The target is the AA1-like domain-containing protein from Mycosphaerellaceae: MRVTSLVSSLALLGVTSCAHPHHRARAAQSGNPDLEITKLIIDRVRNGNTTISFRLYNPDPLSGANATCTSTWVSTTKGNPQGDYELCGESKFAWAFDTYNDINNFTLNVEDRFTDPAVGDPPYDQVTVFGIAIFNKTNLVCEAMGDASCGIPNDTIVEAPIYATTA
The starting binder, an 85-residue minibinder and the first reference: MEEFLESFKEILEPYPEAAKAYDELIRSRSGDEEKVLEQIEAILEQLVAEDPLFGSEQRHLFKAYRNGRIDLEELRRAMVSLARQ

Computed backbone of the complex, before any changes:
């Protein structure tokens, strides 16, 4: 009996079986909703600074957090010169570039930390969720000339699927 | 720490270059914990080279630990759980 095609079809919800380059099926293992990225803009001034700004939202009712995440670095430096780990203001969100090739090709790791009384009593009632989102020409609109700018279209949500949780 | 190191070895088993580098790290393991953690960061970069998405996910979990966001046992369990997906 061949079970390969049927199992692959069941994994399609994660788009894991269709030309997916990774070695494992990414089944829907997380019960947490994706984190949501909106209003992402990354601007590069050639002889100045590059700035990224985006809104991060956790639709999980136990969190509901919403904050702006931002960073600035000198344009001649690859990646984020502030290291890899940033907090989003005074929120419980944190983020880092996973990869950064240029303003039109990068990946973000994003995380939230929130209270879930079902996992334990204080201080053991904290949950952290970790998500990842890929940005490239399929979801970014970029200006073609001069100083450069890329962003996701207004009213567009880019999901960061949760790949890990801790409690 | 020892539980983490054993779990990390198992996580790396499918990845020949990262596993080889990790065996060398353990064989010549420094008594300075901070140095061991820095060497693990280098192993994670090798993992990214061998499996970009999985490596990126594991690398960020470790970064969260290094920044005090999660503790070592939370890290170990999250990394193992991710590897078993």
């Amino acid at each position: 009996m061949r079970v390969t095609s049927l199992v692959s079809s069941l994994a399609l919800l994660g788009v894991t079986s269709c030309a997916h380059p990774h070695h494992r099926a990414r089944a829907a293992q997380s019960g947490n909703p994706d984190l949501e990225i909106t209003k992402l803009i990354i601007d590069r001034v050639r002889n100045g600074n590059t700035t990224i700004s985006f809104r991060l939202y956790n639709p999980d009712p136990l969190s509901g957090a919403n904050a702006t995440c931002t960073s600035t670095w000198v344009s001649t430096t690859k990646g984020n010169p502030q290291g890899d780990y940033e907090l989003c203001g005074e929120s419980k969100f944190a983020w880092a570039f996973d990869t950064y090739n240029d303003i039109n090709n990068f990946t973000l790791n994003v995380e939230d930390r929130f209270t879930d009384p079902a996992v334990g009593d204080p201080p053991y009632d904290q949950v952290t969720v970790f998500g990842i989102a890929i940005f490239n020409k399929t979801n970014l609109v970029c200006e073609a000339m001069g100083d450069a700018s890329c962003g996701i279209p207004n009213d567009t949500i880019v999901e960061a699927p949760i790949y890990a949780t801790t409690a | 720490m020892e539980e983490f190191l054993e779990s990390f070895k198992e996580i790396l088993e499918p990845y020949p270059e990262a596993a080889k580098a990790y065996d060398e790290l353990i064989r010549s393991r420094s008594g300075d914990e901070e140095k061991v953690l820095e060497q693990i960061e280098a192993i994670l970069e090798q993992l990214v080279a061998e499996d970009p998405l999985f490596g990126s996910e594991q690398r960020h979990l470790f970064k969260a630990y290094r920044n005090g966001r999660i503790d070592l046992e939370e890290l170990r369990r999250a990394m193992v759980s991710l590897a078993r997906q």
All the structures and outcomes here are computed by a structure prediction model, and no experiment has tested them.

Q: Glu57 sits on helix 4 of the binder, where it forms a salt bridge with the target's Arg24 and packs against the target's Tyr163. What does the mutation Glu57→Gln do?

A: It is predicted to boost binding, so this variant becomes the reference. Gln57 keeps the packing against Tyr163 but, having no charge, gives up the salt bridge with Arg24. Losing an ionic contact would usually be expected to cost something, so the contacts do not explain the gain. They do suggest that the pairing with Arg24 is not essential to the predicted interface.

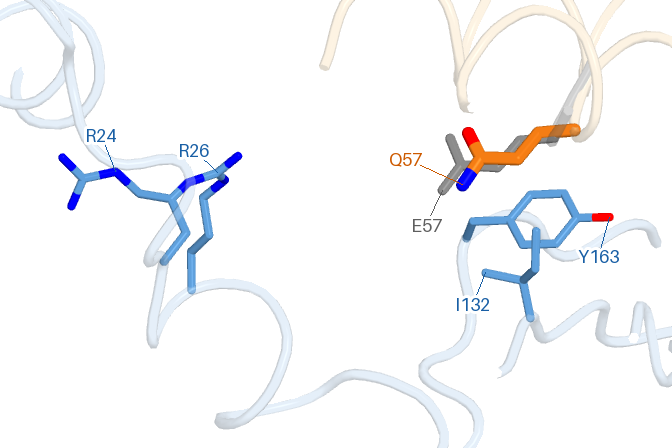
Close-up of Glu57→Gln, with the old side chain in gray, the new one in orange and target residues Arg24, Arg26, Ile132 and Tyr163 in blue. In every panel, a dashed line is a polar contact in that particular model; a bond that most other predictions lack is treated as absent in the text.

Q: The next variant carries two mutations, Arg59→Met on helix 4 and Ala78→Val on helix 5. In the reference, Arg59 pairs with the target's Asp98, and Ala78 comes only just within reach of the target's Thr166. How does the pair fare?

A: It is inferior by the score, and the reference stays as it is. Arg59 had made both a salt bridge with Asp98 and a hydrogen bond to that residue's backbone; Met59 has no lasting contact with the target. Val78, slightly larger than alanine, does pack against Thr166. The lost charge pairing may outweigh that small gain, but the two mutations are tested only together, so neither can be blamed alone. Elsewhere, Leu61 loses its contact with Ala164 and Lys63 its contact with Tyr85.

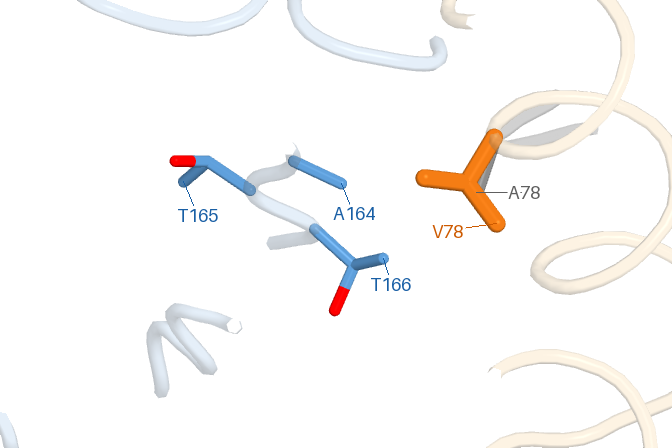
Close-up of Ala78→Val near target residues Ala164, Thr165 and Thr166.

Q: Two more helix 4 positions change together: His60→Met and Asn67→Gln. His60 packs against the target's Tyr85, Asn109 and Phe130 and hydrogen-bonds to Glu111, while Asn67 packs against Tyr85. What is the result?

A: This variant is predicted to boost binding and becomes the reference, now with Gln57, Met60 and Gln67. Met60 gives up Phe130 and Glu111, but it packs against Tyr85, Asp98 and Asn109, and its backbone hydrogen-bonds to Tyr85. Gln67 still packs against Tyr85, adds Asp84, and its side chain hydrogen-bonds to the backbone of Tyr85. Nearby, Lys63 gains a salt bridge with Asp84. A plausible reading is that the longer Gln67 reaches more of the target than asparagine did, although the share owed to each mutation is unknown.

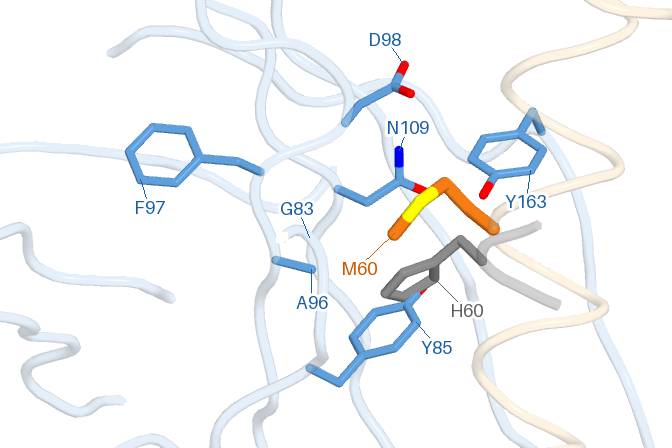
Close-up of His60→Met with target residues Gly83, Tyr85, Ala96, Phe97, Asp98, Asn109 and Tyr163.

Q: What happens when the same stretch of helix 4 takes Met60→Pro and Lys63→Gln? In the reference, Met60 rests on Tyr85, Asp98 and Asn109 of the target, and Lys63 packs against Gly83 and Tyr85 while pairing with Asp84.

A: The variant is inferior by a wide margin, and the reference is kept. The model no longer places the binder on the target with any confidence, so there are no new contacts to compare. Proline fits poorly within a helix, and glutamine has no charge to offer Asp84, so either change could plausibly contribute. The test does not separate them.

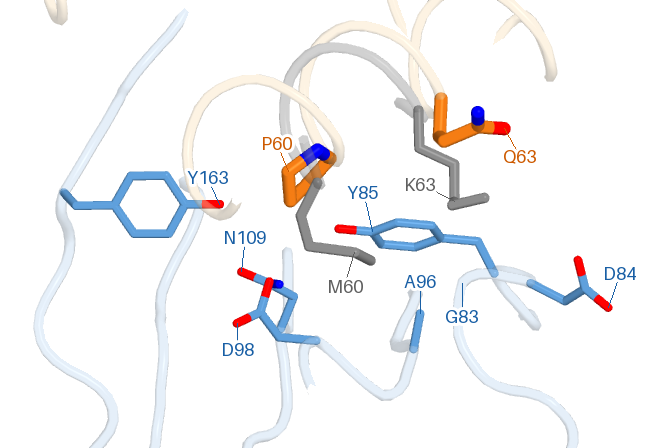
Close-up of Met60→Pro and Lys63→Gln with target residues Gly83, Asp84, Tyr85, Ala96, Asp98, Asn109 and Tyr163.

Q: Leu61, on helix 4, packs against the target's Phe130, Tyr163 and Ala164. Glu74, on helix 5, packs against Thr166 and forms a salt bridge with Arg113. What if they become Leu61→Lys and Glu74→Met?

A: Predicted binding diminishes greatly, and the reference does not change. Once again the model finds no placement it trusts. Lysine would put a positive charge where leucine had met two aromatic rings and an alanine, and methionine cannot pair with Arg113. Both are reasonable suspects, but they arrive together and cannot be told apart.

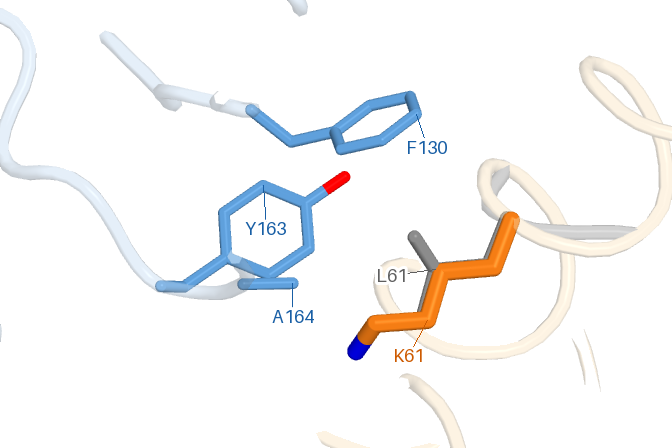
Close-up of Leu61→Lys, laid onto the earlier design's pose, with target residues Phe130, Tyr163 and Ala164.

Q: Leu37 lies on helix 3 and has no lasting contact with the target. Does Leu37→Asn matter?

A: Hardly: the variant is level with the reference, which stays in place. Asn37 does not touch the target either. A polar side chain replaces a greasy one, yet the predicted interface is unaffected, which fits a position away from the target.

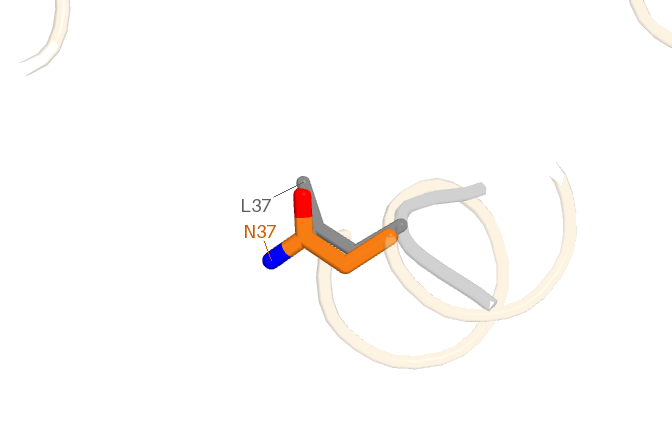
Close-up of Leu37→Asn, where no target residue is close enough to be drawn.

Q: Position 60 comes up again with Met60→Ala, joined by Arg84→Met in a loop near the end of the chain. Arg84 makes no steady contact with the target. What follows?

A: By the score this variant is inferior, so Met60 and Arg84 remain in the reference. Ala60 keeps only the packing against Asn109; the contacts with Tyr85 and Asp98 disappear. Lys63 also trades its salt bridge with Asp84 for a hydrogen bond to the backbone of Gly83. Alanine's small side chain probably leaves part of this surface uncovered. Met84 touches nothing on the target, though its influence cannot be ruled out.

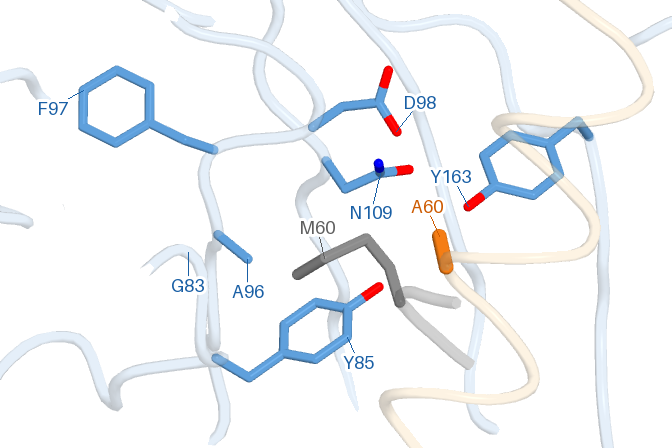
Close-up of Met60→Ala with target residues Gly83, Tyr85, Ala96, Phe97, Asp98, Asn109 and Tyr163.

Q: Glu38, another helix 3 residue without a target contact, is shortened by Glu38→Asp. Does the prediction move?

A: No real difference appears, and the reference stands. Asp38 keeps the negative charge and still does not meet the target. Away from the mutation, Arg77 loses a hydrogen bond to the backbone of the target's Ala167, but that loss comes with no visible penalty.

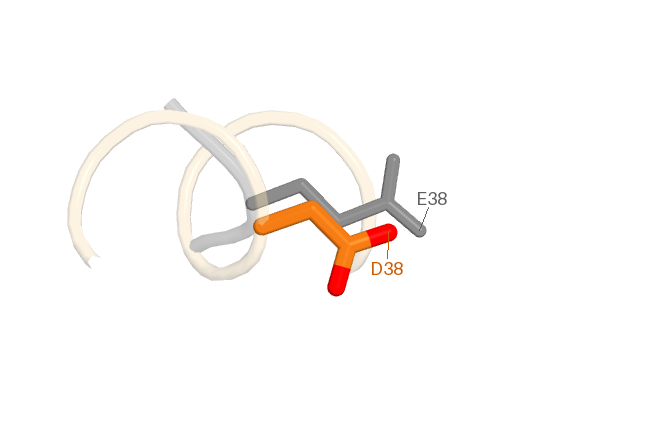
Close-up of Glu38→Asp, with no target residue near enough to be drawn.

Q: At position 53 on helix 4, a leucine sits at the margin of the interface, only grazing the target's Ile132. What does Leu53→Glu do?

A: The score is essentially unchanged, and Leu53 is retained. Glu53 has no steady contact with the target, while Ile70 elsewhere in the binder picks up packing against Thr128. Swapping a greasy side chain for a charged one might be expected to hurt in a buried spot; its neutral result here suggests that this edge contributes little to predicted binding.

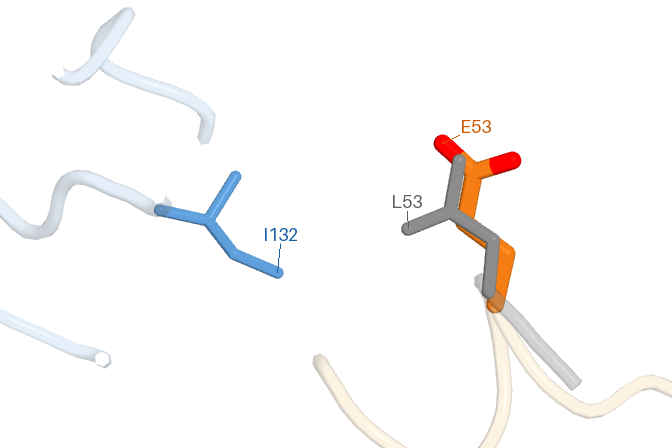
Close-up of Leu53→Glu with target residue Ile132.

Q: Ser28 is on helix 2 and has no steady contact with the target. What is the effect of Ser28→Glu?

A: The variant performs about as well as the reference, which is not replaced. Glu28 adds a negative charge, but the new side chain makes no target contact and no other contact changes. The likely reason is simply that the position is too remote to affect the interface directly.

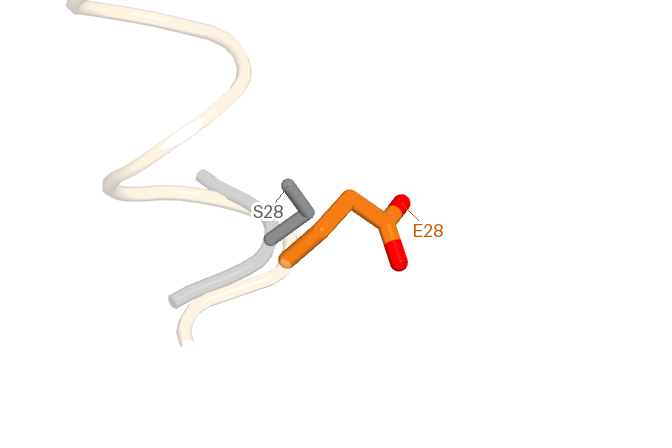
Close-up of Ser28→Glu, where no target residue is close enough to be drawn.

Q: Lys20, also on helix 2 and also without a target contact, loses both its length and its charge in Lys20→Ala. Is there a consequence?

A: There is none to speak of; the two designs are nearly tied, and the reference keeps Lys20. Neither lysine nor alanine contacts the target here, so the removed charge has no direct partner to lose.

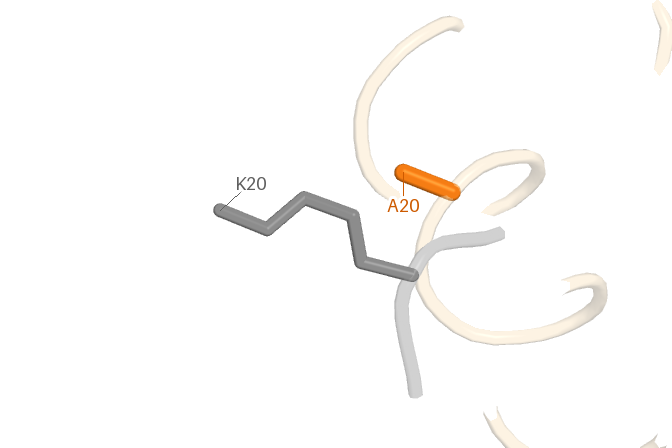
Close-up of Lys20→Ala, with no target residue within drawing range.

Q: Two mutations now fall in the loop near the binder's end, Ser81→Pro and Arg84→Asn. Neither original residue has a steady contact with the target. How does this variant compare?

A: It is superior by a wide margin and becomes the reference, adding Pro81 and Asn84 to Gln57, Met60 and Gln67. Neither new side chain contacts the target, so any benefit must be indirect. Elsewhere, Arg77 gains packing against His23 and a side-chain hydrogen bond to the backbone of Thr166, while Ile70 exchanges Thr166 for Thr128. Arg59, however, loses both its links to Asp98. These shifts do not fully explain so large a gain, and the two mutations are not tested apart.

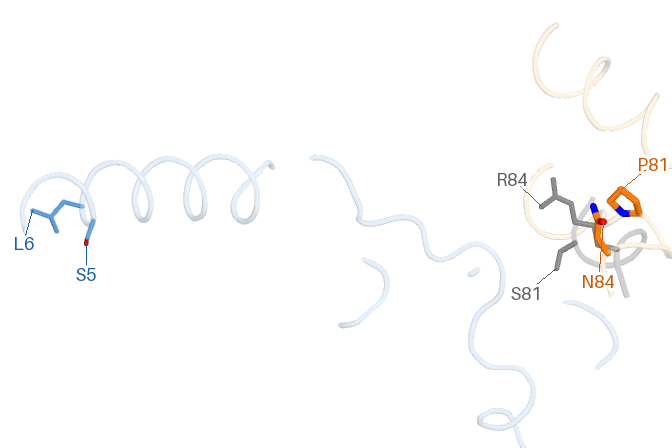
Close-up of Arg84→Asn and Ser81→Pro with target residues Ser5 and Leu6.

Q: Can a large aromatic ring replace the methionine at position 60? The variant Met60→Trp tests this alone.

A: It is predicted to diminish binding, and Met60 stays in the reference. Trp60 actually touches more of the target, packing against Tyr85, Trp95, Ala96, Asn109 and Phe130 and hydrogen-bonding to Glu111. But the binder's pose shifts, Lys63 loses its salt bridge with Asp84, and Ala64 loses its contact with Tyr85. Tryptophan's bulk may be what displaces these neighbors, so that more contact at one position does not mean a better interface overall.

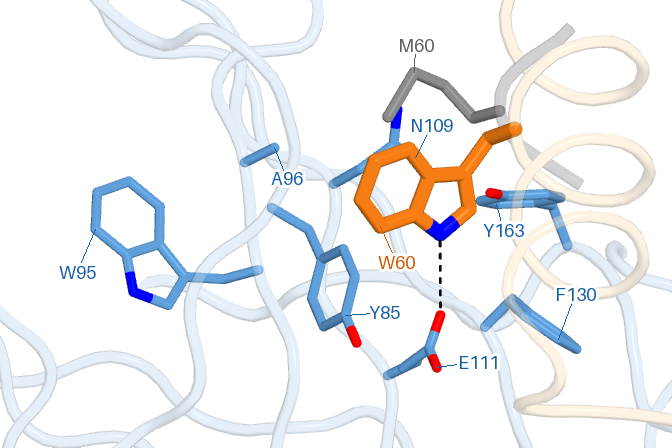
Close-up of Met60→Trp with target residues Tyr85, Trp95, Ala96, Asn109, Glu111, Phe130 and Tyr163.

Q: A smaller ring comes next, Met60→Tyr, together with Arg77→Lys on helix 5. Arg77 packs against the target's His23 and Thr166, and it hydrogen-bonds to the backbone of Thr166 and, through its own backbone, to Arg26. What is the outcome?

A: The variant is far inferior by the score, and the reference holds. Tyr60 packs against Asn109 and Phe130 and hydrogen-bonds to Glu111, but the pose shifts again and Lys63 loses Asp84. Lys77 is left with only a fleeting contact with Arg26. Arg59 recovers its salt bridge with Asp98, which does not rescue the result. The bulk of the ring and the loss of arginine's contacts may both matter, but this variant cannot divide the damage between them.

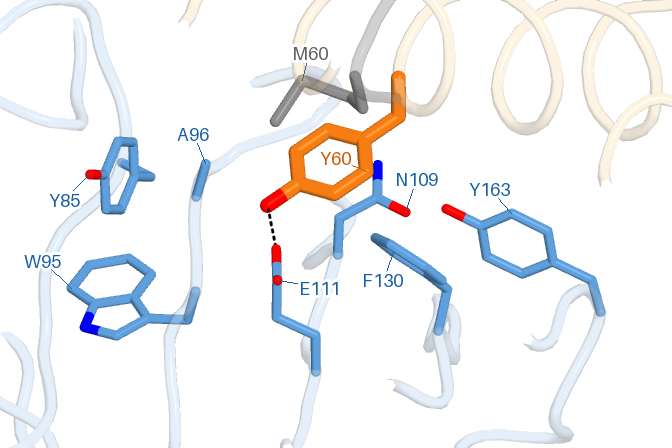
Close-up of Met60→Tyr with target residues Tyr85, Trp95, Ala96, Asn109, Glu111, Phe130 and Tyr163.

Q: Lys63, on helix 4, packs against Gly83 and Tyr85 and pairs with Asp84. What does Lys63→Pro do on its own?

A: Predicted binding diminishes, and Lys63 is kept. Pro63 still packs against Tyr85 but loses Gly83 and the salt bridge with Asp84. Arg66 steps in to pair with Asp84, yet Leu61 loses Tyr163 and Arg69 loses Tyr85 and Ala94. Proline has neither lysine's charge nor its reach, which probably accounts for part of the loss.

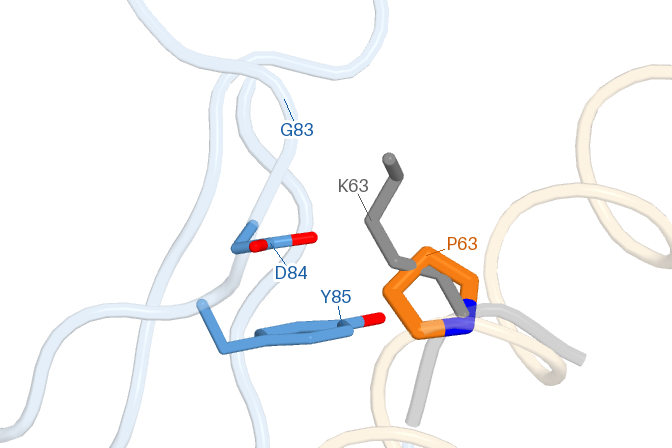
Close-up of Lys63→Pro with target residues Gly83, Asp84 and Tyr85.

Q: Which design ends up as the best, and how does it compare with the start?

A: It is the reference that carries Glu57→Gln, His60→Met, Asn67→Gln, Ser81→Pro and Arg84→Asn. It is far superior to the starting binder by the score, and the model is confident in its predicted interface.

The best design: MEEFLESFKEILEPYPEAAKAYDELIRSRSGDEEKVLEQIEAILEQLVAEDPLFGSQQRMLFKAYRQGRIDLEELRRAMVPLANQ

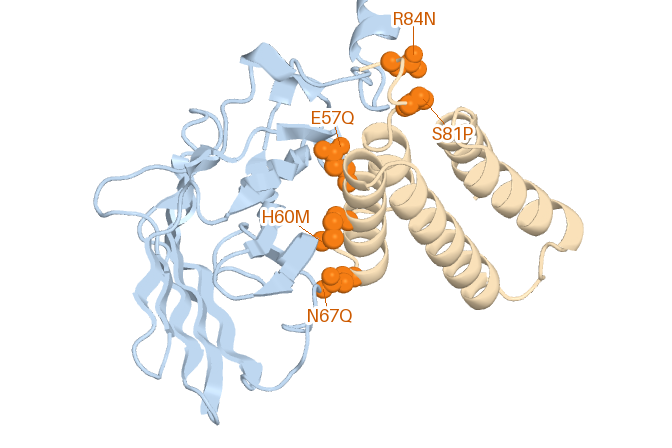
The whole complex, with the target in pale blue, the binder in pale orange and the side chains that differ from the start shown as orange spheres.

Q: What, then, does this target want from a binder?

A: The predictions favor a helix 4 that lays a mix of greasy, polar and positively charged side chains across the target. At position 60 they favor methionine, a flexible, medium-sized side chain beside Tyr85, Asp98 and Asn109. Tryptophan alone is inferior there; alanine, proline and tyrosine also fall short, though each was tested with a second mutation. Histidine was replaced in a superior variant, but Asn67→Gln came with it.

Position 61 appears to want a greasy residue such as leucine against Phe130, Tyr163 and Ala164. The evidence against lysine is shared with Glu74→Met, so the value of Glu74, which pairs with Arg113, is likewise only suggested. Position 63 suits a long, positively charged lysine facing Asp84: proline is inferior alone, and glutamine is inferior alongside Met60→Pro. At position 67, glutamine is a good candidate for reaching Asp84 and Tyr85, and at position 57 uncharged glutamine is preferred to glutamate.

Arg77 is worth keeping for its contacts with His23, Arg26 and Thr166, although its replacement by lysine was tested only with Met60→Tyr. Arg59 is less clear: a variant that removes it is inferior, yet the best design does without its contacts with Asp98. Arg69 and Ile70 also touch the target, but neither was mutated, so their importance remains open.

What to avoid, on these predictions, is proline within helix 4, bulky rings at position 60 and the loss of positive charge at position 63. Positions 20, 28, 37, 38 and 53 tolerate the single changes tried, and so offer little direct leverage. The loop at positions 81 and 84 shows that residues without target contacts can still matter, even when the contacts cannot say why.